Notes on a minibinder against a Cytophagales Rho-binding antiterminator

The binder covers a mostly beta-strand surface of a Rho-binding antiterminator from Cytophagales, where leucine, isoleucine and aromatic side chains lie among charged ones. Its 92-residue chain also reaches a neighbouring helix and loops.

Target: MYMTTSAYTPISCTFHGYLESWMKQQQACKIRYRQDDGSSVQVSSRIIDLFSWQGAEYLLMEKGQLIRLERLESVNDTSSLGLEI

Starting binder: MKFKKLTFEEVLALIAASIVDYRAIIRAKGGKTYNAVLIEVEDEDGEIFYSLRMYREYDDGTYEKYGNSYLDKDEEEAKEMFEERVERVENQ

In silico complex, binder last:
Amino acid sequence: MYMTTSAYTPISCTFHGYLESWMKQQQACKIRYRQDDGSSVQVSSRIIDLFSWQGAEYLLMEKGQLIRLERLESVNDTSSLGLEI
Amino acid sequence: MKFKKLTFEEVLALIAASIVDYRAIIRAKGGKTYNAVLIEVEDEDGEIFYSLRMYREYDDGTYEKYGNSYLDKDEEEAKEMFEERVERVENQ
Repeated sequence: MYMTTSAYTPISCTFHGYLESWMKQQQACKIRYRQDDGSSVQVSSRIIDLFSWQGAEYLLMEKGQLIRLERLESVNDTSSLGLEI
Repeated sequence: MKFKKLTFEEVLALIAASIVDYRAIIRAKGGKTYNAVLIEVEDEDGEIFYSLRMYREYDDGTYEKYGNSYLDKDEEEAKEMFEERVERVENQ
């Protein structure tokens, strides 16, 4: 599978593929992400959009919550690959 | 497993609390239908942005994301971009 350049995909191509599939299926996802202070937050939400803007990739979920993909730790118990435990 | 279809109103309901503006568009050439929405979004650190999103609407009630998304921290700049993109799609 051809991957995009590293500048546009801070997570693995495989993980990105899972995100796209879950978004298209409109399924509720268990989303864990890291905040600026280092704490982790977990929410349940559908993924509304995945998009790139100015070299960063974003996940938009319900109720207008925006998450930069590099802040993702896991979705549906699948690690974002490349995160150290 | 079956894919679910959503109307544009249902898409807006999923985003609901943050809608700043929206516009239904019929492209002059060919009559294709699009929907543009400008929303207020909050990032993981609590910073507010304005995201412009556009969707193509198909006759069977399905939607497809159209074009690149846009982000800006300045609401007035985002509103200007929203109008520019609406006009561009409508006229082409």

Every structure and binding outcome here comes from computation rather than experiment. Each mutant is built from the running best and compared with it, and its changes carry forward only if it takes that place. All changes are in the binder.

Mutant 1. The S69N variant is predicted to gain affinity for the target by a large margin. In a binder loop, S69 hydrogen-bonds to target D49 and rests against target F51. N69 keeps the F51 contact and bonds instead to the backbone of target S52, perhaps thanks to its longer reach. Elsewhere, binder K65 forms a salt bridge with target D49, and binder L6 and Y63 bond to target Q26, although binder V41 and L71 lose some packing. S69N enters the running best.

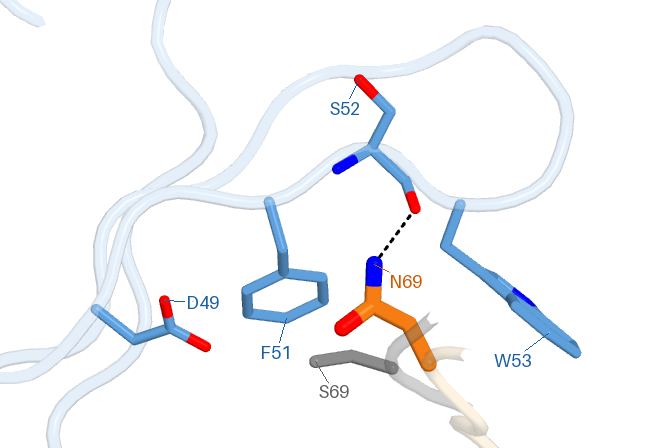
S69N beside target D49, F51, S52 and W53, with the old side chain gray, the new one orange and target residues blue. Dashes in these pictures mark polar contacts in a single prediction; the discussion ignores those that don't recur across predictions.

Mutant 2. Of the running best and the I15Y variant, the better predicted binder is the running best. I15, in the binder's first helix, only grazes target I48, K63 and G64. Tyrosine settles against I48, but binder S18 loses its hydrogen bond to the target G64 backbone. The bulky ring may shift the helix enough to cancel the benefit of its packing.

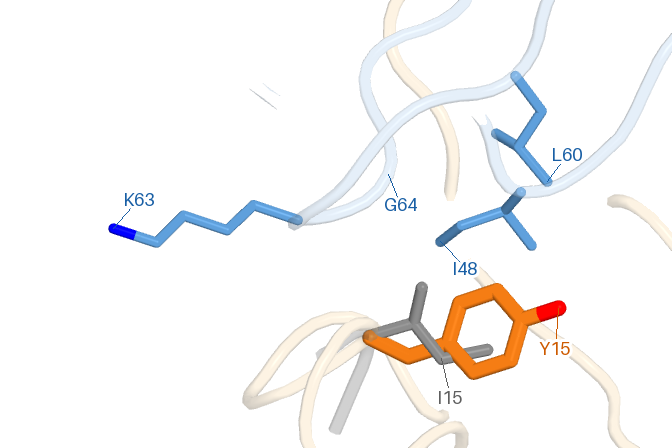
I15Y with target I48, L60, K63 and G64.

Mutant 3. For Y63F, predicted affinity is lower than that of the running best. Y63, on the binder's fourth strand, hydrogen-bonds to target Q26. Phenylalanine lacks the hydroxyl and makes no lasting target contact, and binder S18 also loses its bond to the target K63 backbone. These lost bonds plausibly explain the cost in this setting.

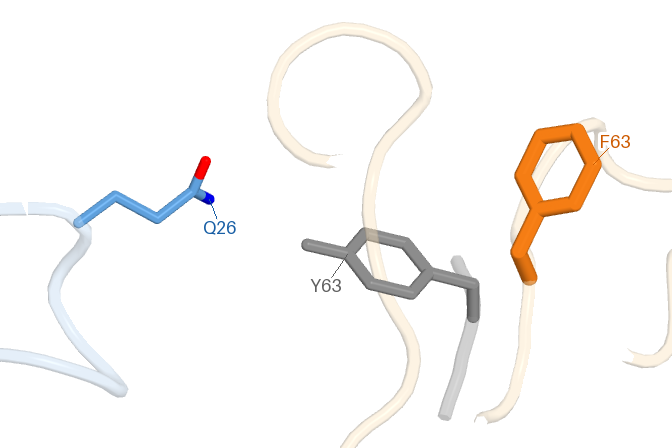
Y63F with target Q26.

Mutant 4. When L14I, Y63D and Y70F are applied, predicted binding weakens sharply. In the first helix, L14 lies against target I48 and E62 and shares a backbone hydrogen bond with target K63. I14 touches target R46 and I48, without that bond. D63 loses the bond to target Q26, while F70, on the fifth strand, sits closer against target W53. Some packing appears elsewhere, but binder L6 and S18 lose hydrogen bonds. The trade looks poor, though no single change can be blamed.

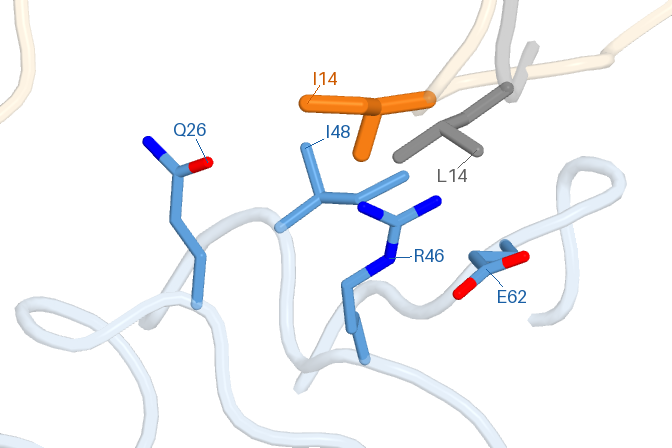
L14I with target Q26, R46, I48 and E62.

Mutant 5. The D43E, K65F and L71Y variant is expected to lose much of its affinity, and it cannot be placed on the target with confidence. In the running best, binder D43 on the second strand contacts target Q65 and L66, and K65 on the fourth pairs with target D49. L71 on the fifth nestles among target W53, Y58 and L66. Phenylalanine cannot form a salt bridge and tyrosine may crowd the leucine's site, but both explanations are conjecture.

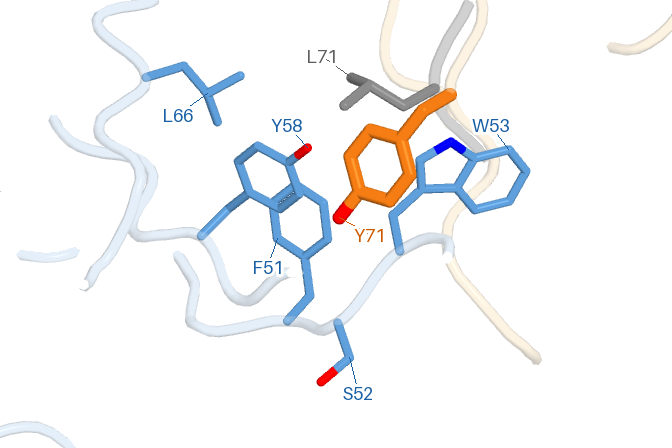
L71Y, with the variant laid onto the earlier design's pose, near target F51, S52, W53, Y58 and L66.

Mutant 6. Between the running best and the S51H, Y63F and N69A variant, the better predicted binder is the variant. S51, on the binder's third strand, has no stable target contact. H51 hydrogen-bonds to target D49 and lies against D49, F51 and L60, and its polar ring seems suited to this mixed patch. A69 keeps the contact with target F51 but drops the S52 bond, and F63 only brushes target Q26.

Binder K4 and K65 gain hydrogen bonds and V41 regains target L60, while binder S18 loses a bond and R53 some packing. Since Y63F alone was unfavourable, the other changes probably compensate, but their shares are unresolved. All three enter the running best.

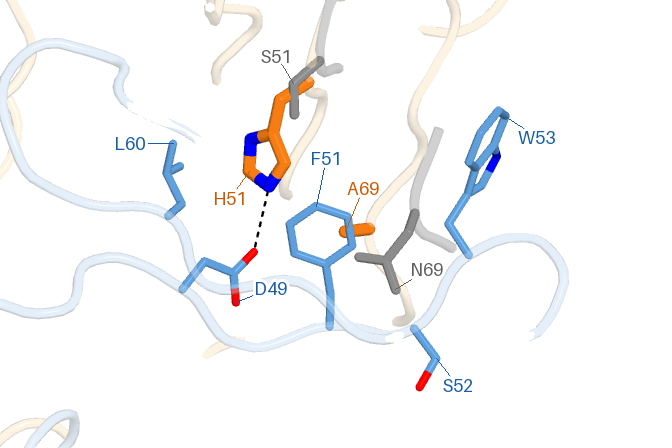
N69A and S51H with target D49, F51, S52, W53 and L60.

Mutant 7. With D45N, E64D and N68P, predicted affinity is similar to that of the running best. Binder loop residue D45 forms salt bridges with target R68 and R71, but also sits near the like-charged target D36. Neutral N45 gives up both the attraction and the repulsion. On the fourth strand, D64 gains a salt bridge to target K24, while loop position 68 stays out of contact. Binder L14, D43 and E44 each lose a contact. Gains and losses may cancel, and the running best stays.

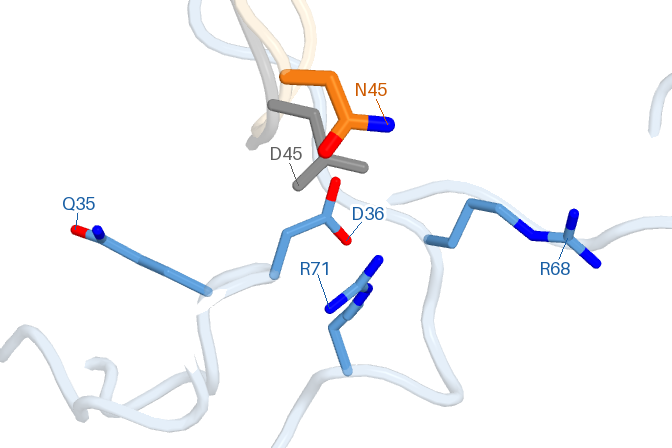
D45N with target Q35, D36, R68 and R71.

Mutant 8. When M1E, K2R and A16P are introduced, binding should weaken greatly. At the binder's N-terminus, M1 rests on target K24 and makes a backbone hydrogen bond with it. E1 only skims K24, as do both K2 and R2. P16 adds a contact with target K63, but proline may distort the first helix. Binder F3, K4 and K5 lose their hold on target Q26. The changes cannot be separated.

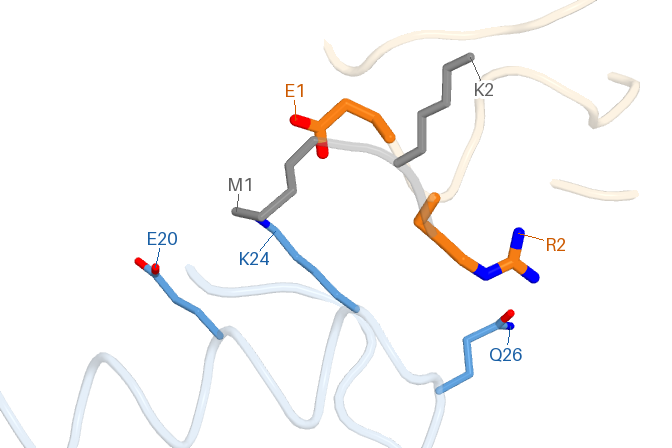
M1E and K2R with target E20, K24 and Q26.

Mutant 9. The L14S variant is predicted to suffer a large loss of affinity. Serine gives up the leucine's packing against target I48 and E62, along with the backbone bond to target K63. Binder F3 also comes away from target M23, K24 and Q26. Leucine's bulk probably seats the helix against the target in a way that a small polar side chain cannot.

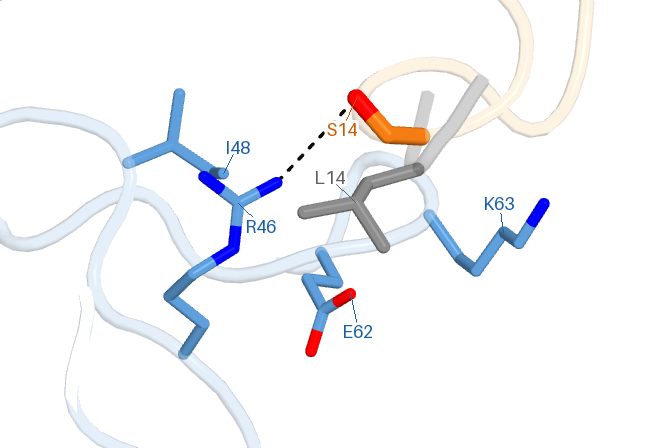
L14S with target R46, I48, E62 and K63.

Mutant 10. Of the running best and the M1E, I15L and I39R variant, the running best is expected to bind better. Here E1 forms a salt bridge with target K24, and L15 touches target I48 just as I15 does. On the second strand, I39 lies against target L60, which R39 scarcely reaches. Binder F49 gains contact with target L66, but binder K4 and K5 lose their bonds to target Q26. The new salt bridge apparently fails to cover the losses.

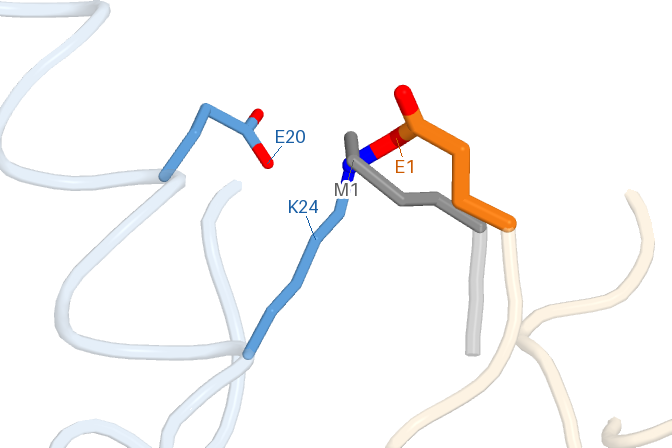
M1E with target E20 and K24.

Mutant 11. For V11T, F49W and R53E, computed affinity is far lower. Position 11 in the first helix and position 49 on the third strand have only marginal contacts before and after. R53, also on the third strand, forms a salt bridge with target D49, whereas E53 puts a negative charge beside it. Binder F3 loses its packing too. Repulsion is a likely contributor, though R53E is not tested alone.

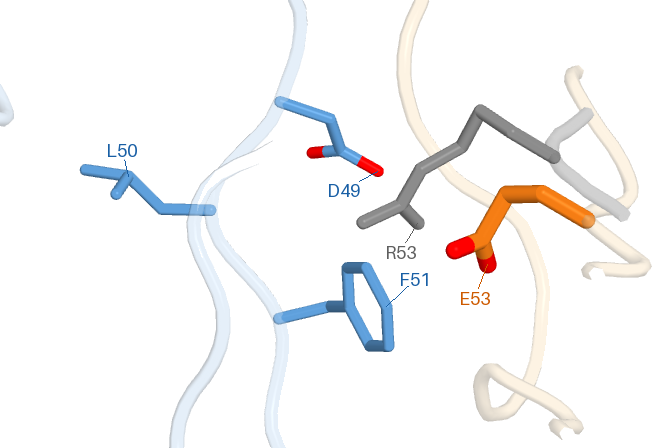
R53E with target D49, L50 and F51.

Mutant 12. When I39R is applied alone, predicted binding weakens sharply. Arginine again loses the isoleucine's contact with target L60, suggesting that this hydrophobic spot is a poor home for a long, charged side chain. Binder E10 and F49 gain contacts, but binder F3, K4 and K5 let go of target Q26. The drop exceeds that of mutant 10, where the accompanying changes may soften it.

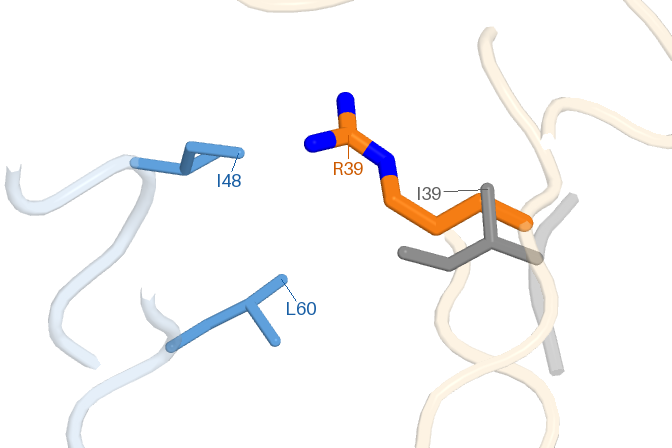
I39R with target I48 and L60.

Mutant 13. The M1Y, D43E and E44R variant is expected to lose affinity heavily, and its position on the target is uncertain. In the running best, M1 contacts target K24, and D43 contacts target Q65 and L66. Loop residue E44 lies against target Y33 and I67 and forms salt bridges with target R68 and R71. Arginine there would face positive charges, a plausible cause. However, D43E also appears in mutant 5, which likewise lacks a reliable placement.

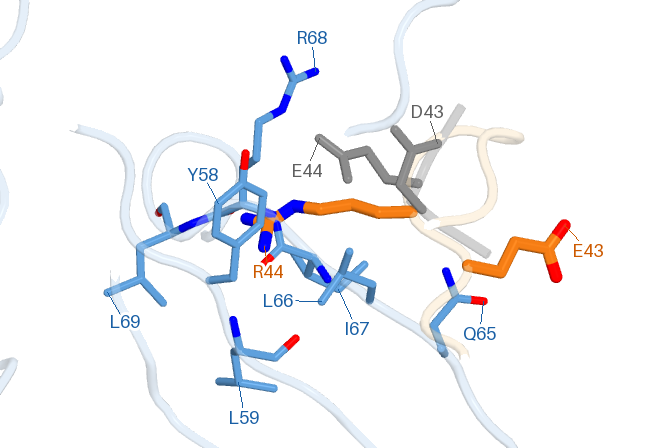
E44R and D43E, with the variant laid onto the earlier design's pose, near target Y58, L59 and Q65 through L69.

Mutant 14. Between the running best and the I15T, V41N and K65R variant, the running best is by far the better predicted binder. No dependable binding arrangement emerges for the mutant. In the running best, I15 touches target I48, V41 on the second strand covers target L60, G64 and L66, and K65 pairs with target D49. Arginine preserves the charge, so making the two hydrophobic positions polar is the likelier, though unproven, cause.

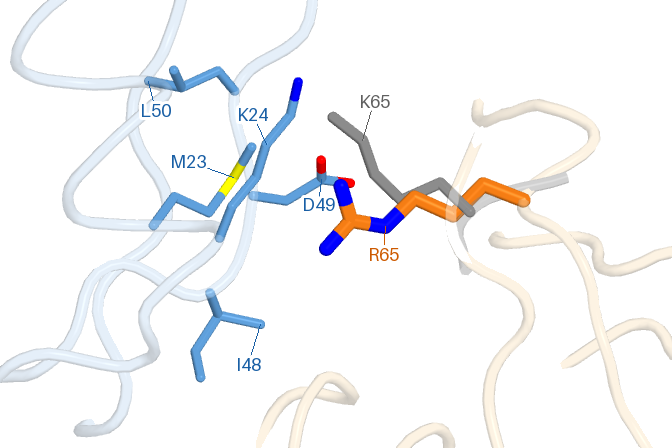
K65R with target M23, K24, I48, D49 and L50.

Mutant 15. With H51Y, R53Q and K65R, predicted affinity is lower. Y51 reproduces the histidine's contacts with target D49, F51 and L60. R65 keeps the salt bridge to D49 and moves its hydrogen bond from the backbone of target L50 to that of I48. Neutral Q53 loses its salt bridge to D49, which, alongside mutant 11, suggests that positive charge matters here. Binder F3 and L6 also lose contacts, while L14 and F49 gain some.

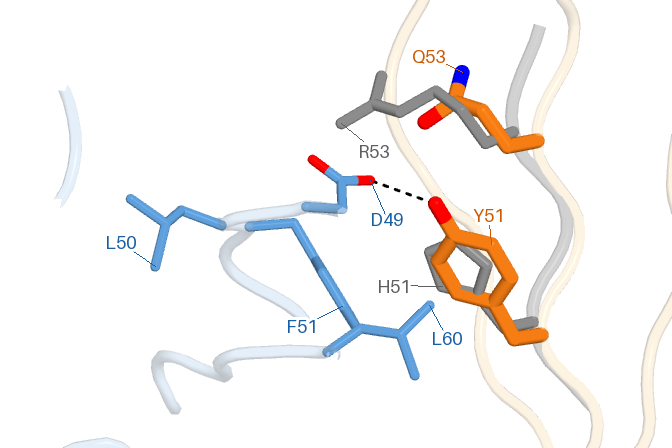
H51Y and R53Q with target D49, L50, F51 and L60.

Mutant 16. When D74T is introduced, binding should weaken greatly. Neither residue at this binder loop position makes a steady target contact. Binder K4, K5 and L6 lose their backbone hydrogen bonds to target Q26, while L14 gains contact with target R46. The effect seems indirect, and the contacts do not show how it arises.

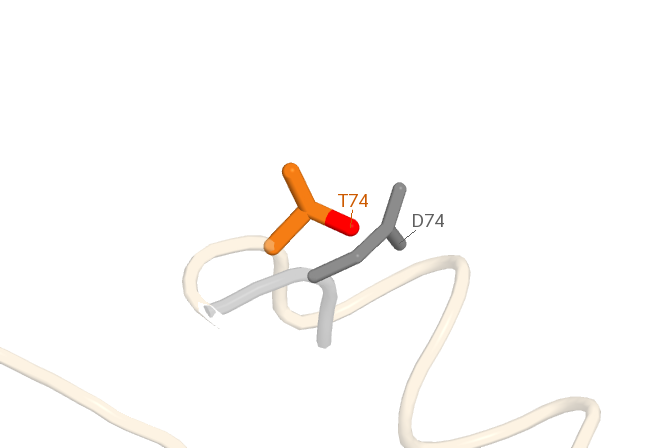
D74T, with no target residue close enough to be drawn.

Mutant 17. The K2N variant is predicted to lose affinity. K2, in the N-terminal loop, only brushes target K24, and N2 has no lasting contact. Binder A17 gains contact with target K63, but binder F3, K5 and L6 lose interactions with target Q26. Position 2 may matter through the shape of the loop.

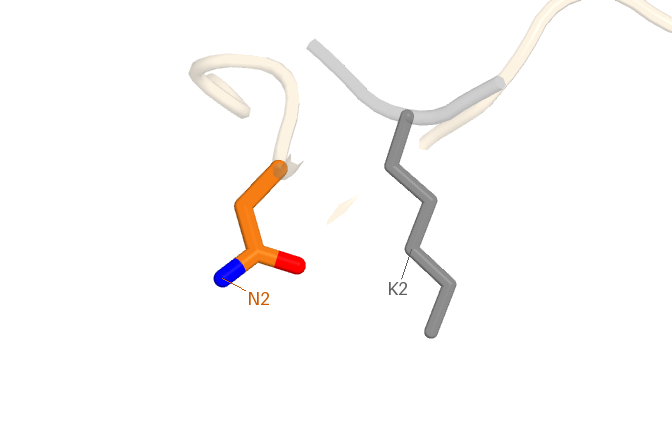
K2N, with the old binder laid onto the new pose and no target residue close enough to be drawn.

Mutant 18. Of the running best and the M1Q variant, neither is predicted to bind better. Q1 loses the methionine's packing and backbone bond to target K24, with no other contacts changing. This grip at the very end of the chain appears dispensable. The running best keeps M1.

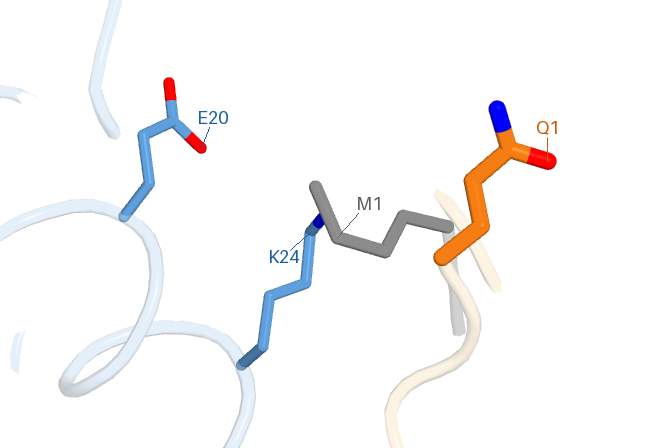
M1Q with target E20 and K24.

Mutant 19. For E40D, computed affinity is far lower. Both acids, on the binder's second strand, only graze target G64. Binder F3 loses target M23 and Q26, and binder K5 loses its Q26 bond, while L14, A17 and K65 gain packing. Aspartate suits strands less well than glutamate and may disturb this one, but the local contacts do not explain so large a drop.

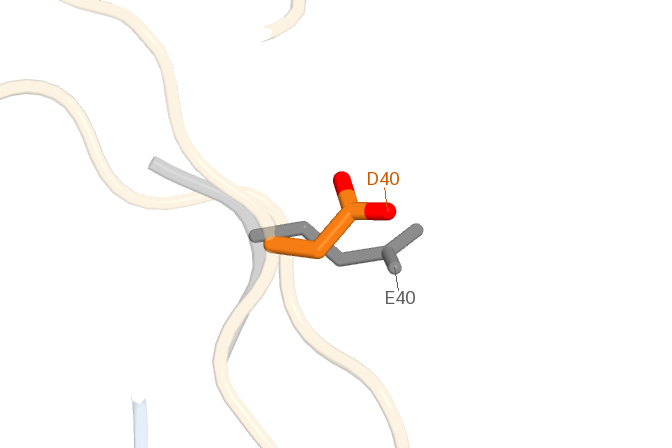
E40D, with no target residue close enough to be drawn.

The overall best is mutant 6, which differs from the start by S51H, Y63F and S69A. It has a confidently modelled interface and is predicted to bind far better than the starting design.

Final binder: MKFKKLTFEEVLALIAASIVDYRAIIRAKGGKTYNAVLIEVEDEDGEIFYHLRMYREYDDGTFEKYGNAYLDKDEEEAKEMFEERVERVENQ

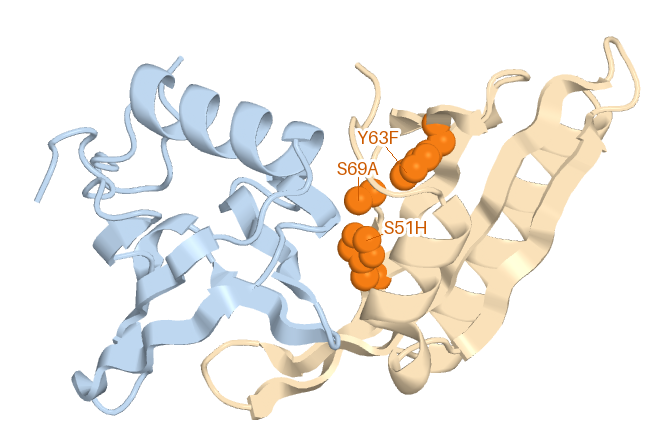
The whole final complex, with the target pale blue, the binder pale orange and side chains that differ from the start as orange spheres.

The predictions favor a binder whose second strand pairs, through the E42 and E44 backbone, with target G64 and L66. Beside that pairing, they favor hydrophobic side chains: binder I39 and V41 over target L60 and L66, L14 and I15 against target I48, and L71 among target F51, W53, Y58 and L66. Single changes support positions 14 and 39 most directly. Around target D49, they favor positive charge at binder 53 and 65 and a hydrogen-bonding ring at 51, with alanine at 69 sufficient in that company. Target R68 and R71 appear to want an acid at binder 44, with 45 less demanding.

The predictions also favor keeping binder residues 3 to 6 along target M23 to Q26, since many weaker mutants lose contacts there, whereas position 1 tolerates glutamine. They argue against serine at 14, arginine at 39 and tyrosine at 15, and less directly against charge reversal at 44 or 53. Little or no contact does not make a position safe to change, as K2N, E40D and D74T each lower predicted affinity.